# A nanobody against an Mga helix-turn-helix domain

A tyrosine on a loop of the target is the landmark of this site, contacted by all three CDRs of the starting nanobody. Nearby, a helix presents an arginine and a lysine next to a patch of leucines. The target is an Mga helix-turn-helix domain-containing protein from Latilactobacillus, possibly just one domain of it. All structures and binding effects described here are inferred by computation rather than observed.

Target sequence: MEIHNEFLDLNYRYQYYLLELVADHGDYYLTVNRAMKLLGLSKFKLSQYVETVNADLAMMSPESYLRINGDGIFESGHISESIVRKIRLDYLQQSNLFKMFEFSLLNPGKNETTDFCDALFIGKTKFYELRKEMVEVADHFNLQFKKNQLIGPEMQIR

Starting nanobody: QVQLVESGGGSVQAGGSLRLSCVASGDISSIDDMGWFRQAPGKEREGVAALETDSGFTYYADSVKGRFTVSLDNAKNTVYLQMNSLKPEDTALYYCAALNLEGWPEKRYGDWDYWGQGTQVTVSA

Here is the predicted structure of the unmutated complex.
Amino acid sequence: MEIHNEFLDLNYRYQYYLLELVADHGDYYLTVNRAMKLLGLSKFKLSQYVETVNADLAMMSPESYLRINGDGIFESGHISESIVRKIRLDYLQQSNLFKMFEFSLLNPGKNETTDFCDALFIGKTKFYELRKEMVEVADHFNLQFKKNQLIGPEMQIR
Amino acid sequence: QVQLVESGGGSVQAGGSLRLSCVASGDISSIDDMGWFRQAPGKEREGVAALETDSGFTYYADSVKGRFTVSLDNAKNTVYLQMNSLKPEDTALYYCAALNLEGWPEKRYGDWDYWGQGTQVTVSA
Repeated sequence: MEIHNEFLDLNYRYQYYLLELVADHGDYYLTVNRAMKLLGLSKFKLSQYVETVNADLAMMSPESYLRINGDGIFESGHISESIVRKIRLDYLQQSNLFKMFEFSLLNPGKNETTDFCDALFIGKTKFYELRKEMVEVADHFNLQFKKNQLIGPEMQIR
Repeated sequence: QVQLVESGGGSVQAGGSLRLSCVASGDISSIDDMGWFRQAPGKEREGVAALETDSGFTYYADSVKGRFTVSLDNAKNTVYLQMNSLKPEDTALYYCAALNLEGWPEKRYGDWDYWGQGTQVTVSA
């Protein structure tokens, strides 16, 4: 339907993938070992993401949860498609790469480095790192990010 | 491509035992999980037991814990389901299945890729 997962900042992207994986497993169990393998994560990083995603679920709905039991199996409850989509949107809105993309679309006349830094509340070093990522992501969608602007074959109206 | 062939089904009285076998052939190095499912008449297919081929971790449905044991013989590419203390409610068509994780997230997790033809287990009272 909407925005590609490549616009999620890396931590948010892994958190979203974890949430998707948990939502997909249905009645088939998911172990820590399988989640580590699928996500390419260490046990330490996976555990950190589990804690963060659980906190985010609780903020969306007090009945929603995600945890790992004593046998190393994920337990979860009350994770609807609606909740997953709301969390993904929240992660996008907090992601610097998405903010840069959105700012560029909504402010075509504001293409100075300082315009982006002011809008995103980041320093120039972080901006240049993000710009490098934006060029790669834009290319994936047959767009170009040049002179701090998105350029594409068809930038359709709404 | 992976092919799975079950054997060992049959009829047994309650309290009895059966051992199901499932021989895997083809591209078996791509298999991450192997498992057993069953379907009784008029019911949805359900998971019974599964095994992670790399870690050896096993999982069992609550209804069979302590009675069923899943195991893997790597030399024979064969997964077994040892079923003890059988009950009439264990009567079902039992399927072997294999899971390749490589397609996630485009493929939904828990969508098992390869299935056997099934072997009937009938437990009389």

Numbering is sequential along each chain, with no antibody scheme applied. The tyrosine is target Y28, and the basic pair is target R34 and K37. The binder meets that pair with D32, D33 and D54, and reaches the target's leucines with L101, W104 and Y109. Each trial alters the parent sequence, meaning the best design so far, and is compared with it.

## Trial 1: A50V

Following A50V in CDR2, the complex is predicted to be about equally stable. The alanine lies against target Y28 and Y29, whereas the larger valine keeps no consistent contact. Binder D33 loses its hydrogen bond to Y28, while binder Y59 gains contacts with target T31 and the Y29 backbone, and binder L101 reaches target K37. These shifts may simply cancel, and the parent sequence stays.

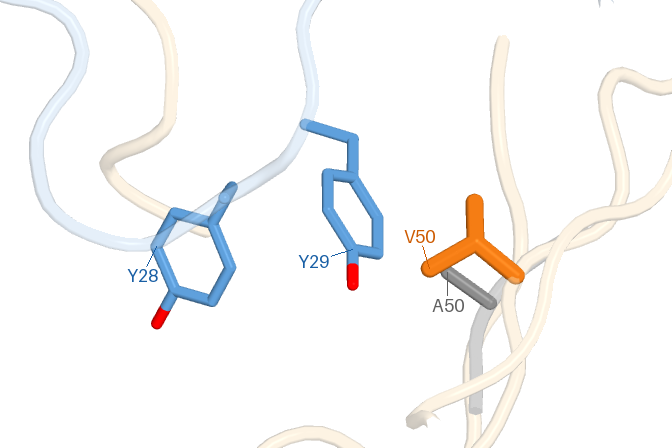
A50V beside target Y28 and Y29, with the old side chain gray, the new one orange and target residues blue. Only one of the repeated predictions is pictured each time, with dashes for its possible hydrogen bonds; the text goes by what most predictions agree on, which may be fewer bonds.

## Trial 2: Y59R

Y59R in CDR2 is expected to lower affinity for the target. Arginine still rests on target Y29, as the tyrosine does, but offers a flexible, charged chain in place of a ring. Binder D33 and Y109 both lose their hold on target Y28, and new contacts from framework F37 to target D27 and Y28 apparently do not make up for it. The change is dropped.

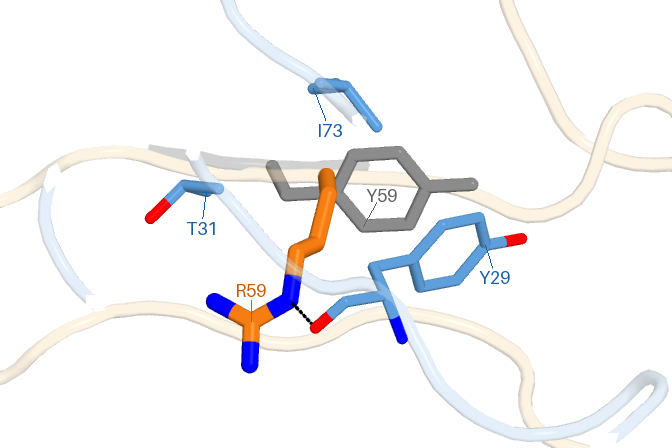
Y59R with target Y29, T31 and I73.

## Trial 3: D32N, F57S and Y109I

With D32N, F57S and Y109I, the modelled binder holds the target far less firmly, and it cannot be placed reliably. In the parent sequence, D32 forms a salt bridge with target K37, F57 covers target T31 and I73, and Y109 lies among target L21, H25, Y28, L30 and L38 while hydrogen bonding to the Y29 backbone. A charge and two rings disappear together, so no single change can be blamed. None is kept.

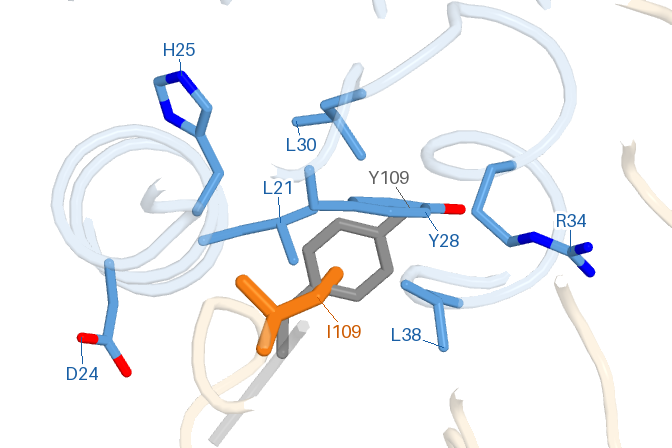
Y109I with target L21, D24, H25, Y28, L30, R34 and L38.

## Trial 4: E52F

Given E52F in CDR2, the model expects greatly diminished binding and finds no dependable arrangement of the complex. The glutamate hydrogen bonds to target T31 and N33 and lies along R34. Phenylalanine cannot make those bonds, and it probably crowds a polar spot. E52 stays.

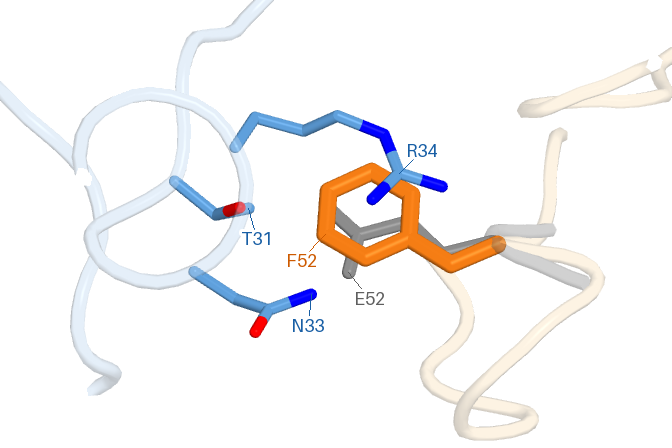
E52F laid onto the parent sequence's pose, with target T31, N33 and R34.

## Trial 5: D54E

The D54E mutant should bind about as the parent sequence does, by prediction. Aspartate at this CDR2 position bridges both target R34 and K37, while the longer glutamate keeps only K37. Binder D32 also loses its backbone hydrogen bond to R34, but binder E52 picks up a salt bridge to that arginine, which may compensate. The change is not adopted.

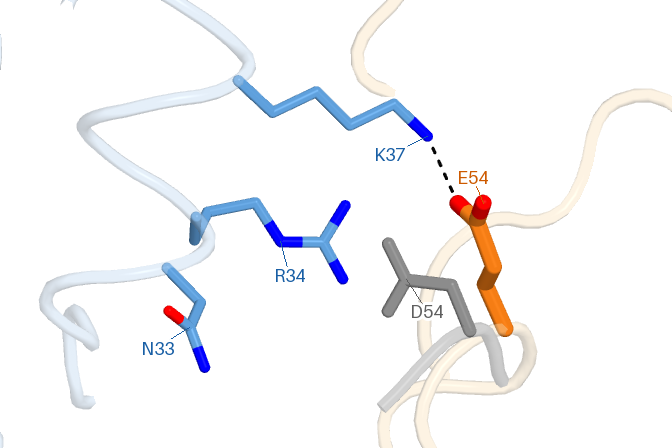
D54E with target N33, R34 and K37.

## Trial 6: S55F

For S55F in CDR2, computed binding is about steady. Serine only grazes target N33, and phenylalanine extends to lie against N33 and K37. The added contact brings no clear benefit, perhaps because a ring gains little from polar side chains at the rim of the site. The parent sequence is unchanged.

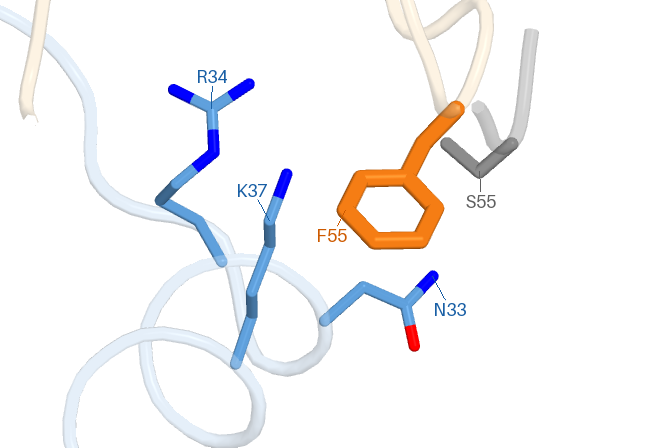
S55F with target N33, R34 and K37.

## Trial 7: E52M

Following E52M, the complex is predicted to be far less stable, with no trustworthy binding geometry. Methionine is flexible and much closer to glutamate in shape than phenylalanine is, so bulk alone is an unlikely explanation. Both replacements remove the carboxylate that bonds to target T31 and N33 beside the positive R34, and that is probably what this position needs. E52 is retained.

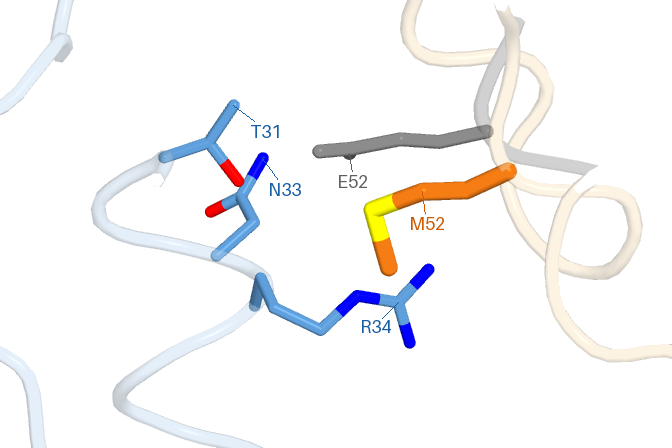
E52M with target T31, N33 and R34.

## Trial 8: S55N, Y59T and W112F

Together, S55N, Y59T and W112F are expected to raise affinity. Locally, little differs: N55 brushes target R34 as well as N33, T59 keeps the contact with target Y29, and F112 in CDR3 takes over the tryptophan's contact with target Y28. Elsewhere, binder E52 gains a salt bridge to R34, binder L101 reaches target K37, and binder R108 meets target H25.

Smaller side chains at 59 and 112 may let the binder settle more closely, but the credit cannot be divided among the changes. All three are carried forward as the new parent sequence.

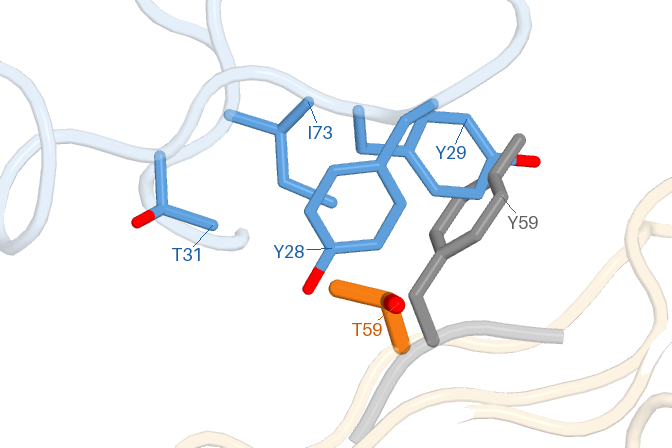
Y59T with target Y28, Y29, T31 and I73.

## Trial 9: D54E

With D54E on this new background, the modelled binder holds the target less firmly. As in trial 5, glutamate keeps target K37 but gives up R34, and binder D32 loses its backbone bond to R34. Binder R108 also leaves target H25. This time binder E52 already bridges R34 in the parent sequence, so the compensation proposed earlier may no longer be available. D54 stays.

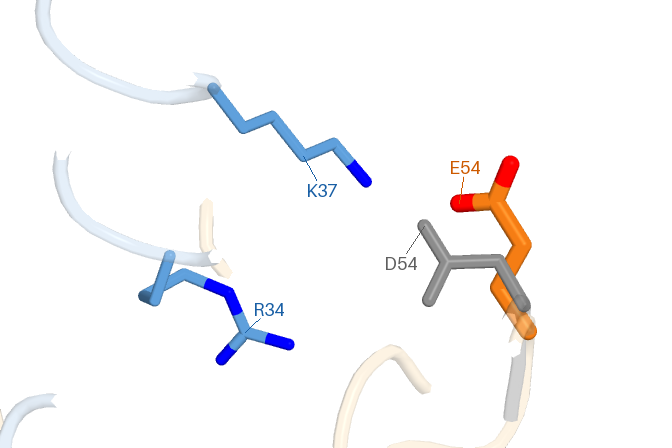
D54E with target R34 and K37.

## Trial 10: F57S

Given F57S in CDR2, the model expects essentially unaltered binding. The ring's contact with target T31 goes, and serine merely skims target N33, while framework K65 gains a salt bridge to target D71. The ring seems dispensable here, which points suspicion in trial 3 toward D32N or Y109I, although the background differs. With no gain, F57 remains.

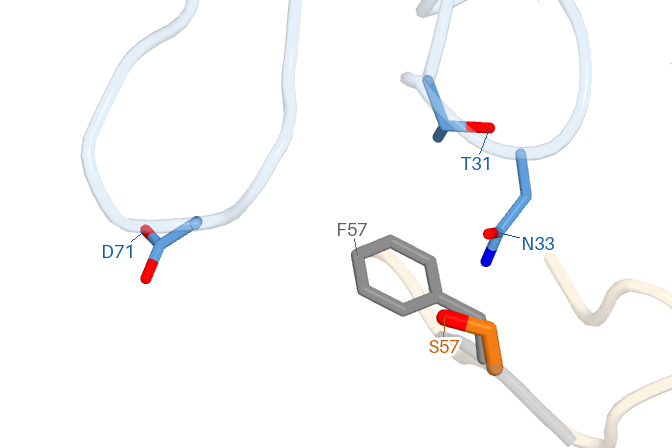
F57S with target T31, N33 and D71.

## Trial 11: L101V

The L101V mutant is predicted to bind less avidly than the parent sequence. This CDR3 leucine spans target R34, K37 and L38, and the shorter valine no longer reaches R34. Binder Y109 also loses contact with R34, and the salt bridges from binder E52 to R34 and from binder D54 to K37 disappear. Leucine plausibly supports the hydrocarbon stems of the basic side chains, positioning their tips for the binder's acids. It is kept.

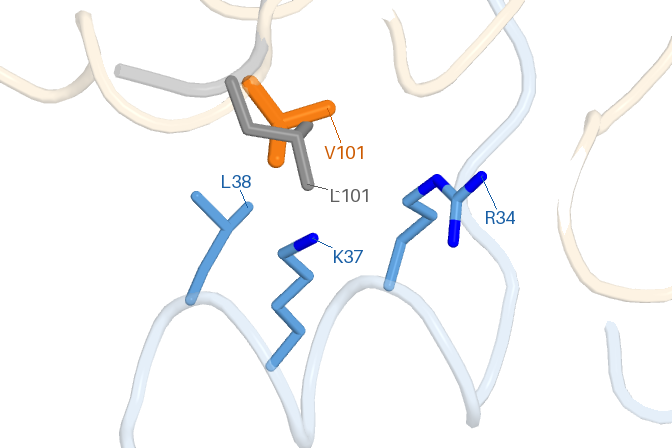
L101V with target R34, K37 and L38.

## Trial 12: T53S, L101Y and Y109D

For T53S, L101Y and Y109D together, computed binding is far lower, and the binder's placement becomes uncertain. T53 has only a glancing contact with target R34, but the other two positions are central. Tyrosine at 101 must fit where leucine meets the target helix, and aspartate at 109 puts a charge where a ring lies against target L21, L30 and L38. Either could be costly, and the trial does not separate them. All three are discarded.

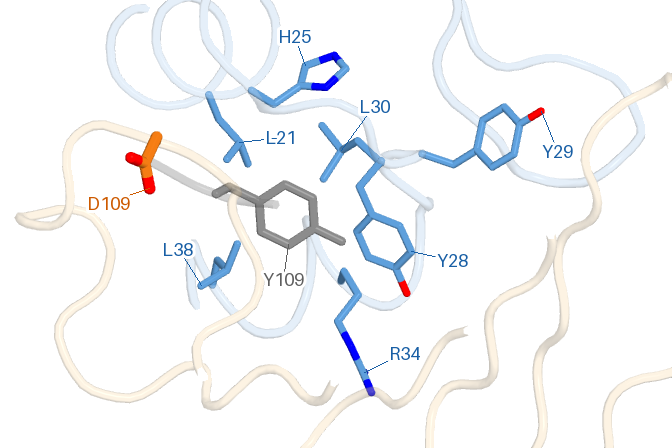
Y109D laid onto the parent sequence's pose, with target L21, H25, Y28, Y29, L30, R34 and L38.

## Trial 13: D54G, G110E and F112Y

Following D54G, G110E and F112Y, the predicted complex is far less stable and has no well-defined geometry. Glycine at 54 removes the salt bridges to target R34 and K37. Glutamate at 110 adds bulk and charge where glycine passes close to target G26 and Y28, and tyrosine at 112 adds a hydroxyl to a ring touching Y28. Their shares of the loss are unknown, and none goes forward.

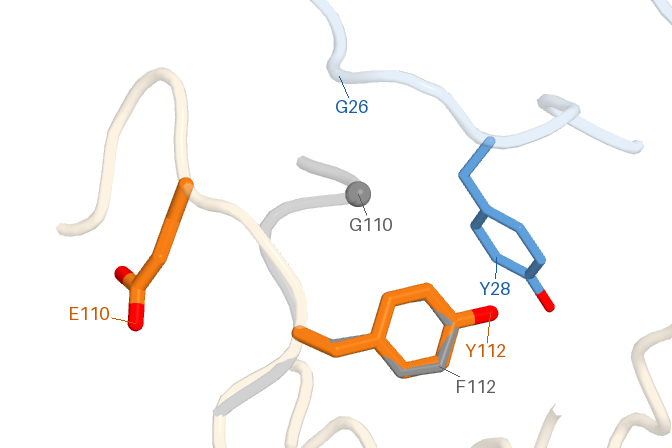
F112Y and G110E laid onto the parent sequence's pose, with target G26 and Y28.

## Trial 14: G110R

G110R in CDR3 is expected to lower affinity sharply, and no credible complex emerges. Glycine makes only faint contact with target G26 and Y28, so there is little direct interaction to lose. More likely, a large side chain lacks room here, or CDR3 needs a backbone shape that glycine allows. Either reading would also fit G110E in trial 13. G110 stays.

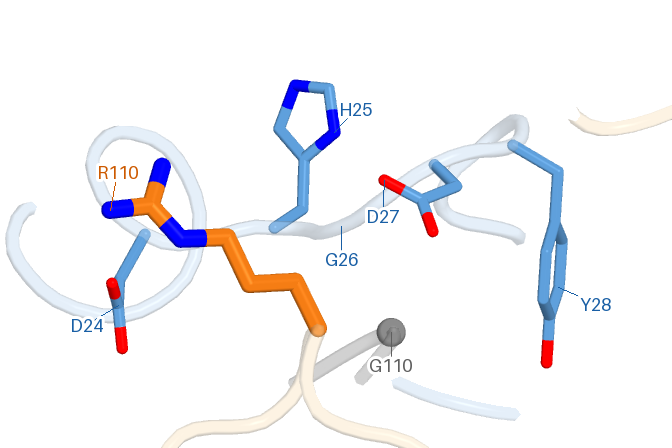
G110R with target D24, H25, G26, D27 and Y28.

## Trial 15: D54Q, L99K and F112Y

With D54Q, L99K and F112Y, the modelled binder holds the target far less firmly and finds no convincing position. Glutamine removes the charge that pairs with target R34 and K37, while lysine replaces a CDR3 leucine resting on target Y28, the ring that F112 also touches. Like trial 13, this combines a neutral residue at 54 with F112Y, but neither change is tested alone. The parent sequence stands.

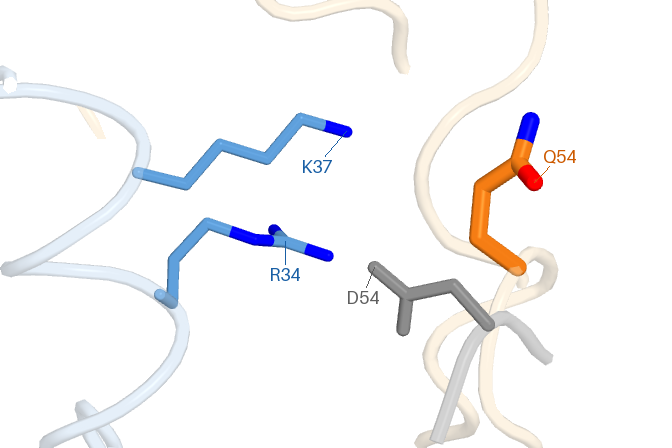
D54Q with target R34 and K37.

## Trial 16: A50V

Given A50V on the present background, the model expects improved binding. Valine keeps the alanine's contact with target Y28, and binder T59 now lies against that tyrosine and hydrogen bonds to it, including through the backbone. Binder D33 lets go of Y28, and binder E52 loses its salt bridge to target R34.

The same change is neutral in trial 1, where position 59 is still tyrosine. Valine and the smaller threonine may together accommodate Y28 better, though positions 55 and 112 also differ between the backgrounds. A50V is carried forward.

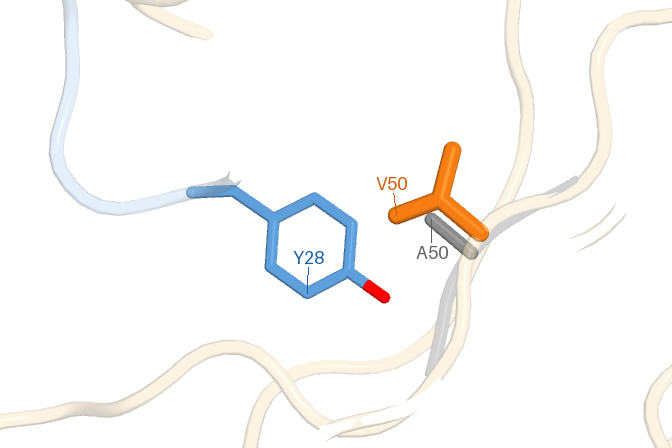
A50V with target Y28.

## What this target wants from a binder

The best design overall carries A50V, S55N, Y59T and W112F, and is predicted to bind far better than the start, with a confidently modelled interface.

Final nanobody: QVQLVESGGGSVQAGGSLRLSCVASGDISSIDDMGWFRQAPGKEREGVAVLETDNGFTTYADSVKGRFTVSLDNAKNTVYLQMNSLKPEDTALYYCAALNLEGWPEKRYGDFDYWGQGTQVTVSA

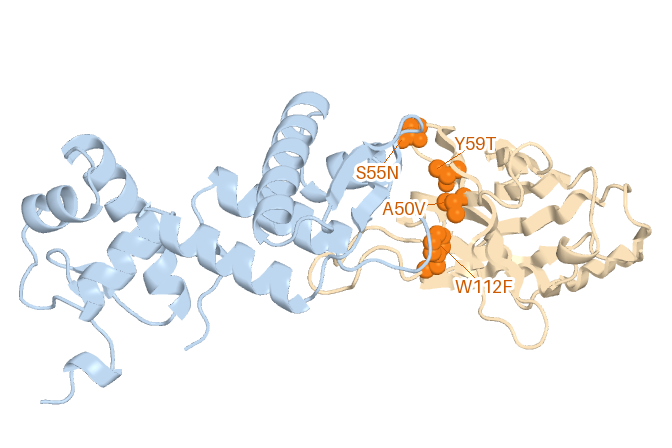
The whole final complex, with the target pale blue, the binder pale orange and side chains that differ from the start as orange spheres.

At target R34 and K37, the predictions favor an acidic cluster of binder D32, D33 and D54, with E52 hydrogen bonding to target T31 and N33. Glutamate is preferred at 52, and aspartate is the safer acid at 54.

Against the target's hydrophobic patch, they favor leucine at binder 101, long enough to span R34, K37 and L38. Binder Y109 covers target L21, L30 and L38, and is replaced only within combinations that fare much worse. Binder W104, on target Y17, L21, L38 and L39, and binder R108, paired with target D24, also carry the modelled interface but are never varied.

Around target Y28, they favor compact side chains, with binder V50 and T59 working alongside framework F37 and the backbone of Y60. Binder positions 55 and 57 appear tolerant. The changes to avoid, by these predictions, are a hydrophobic residue at 52, arginine at 59, shortening L101 and a large side chain in place of G110.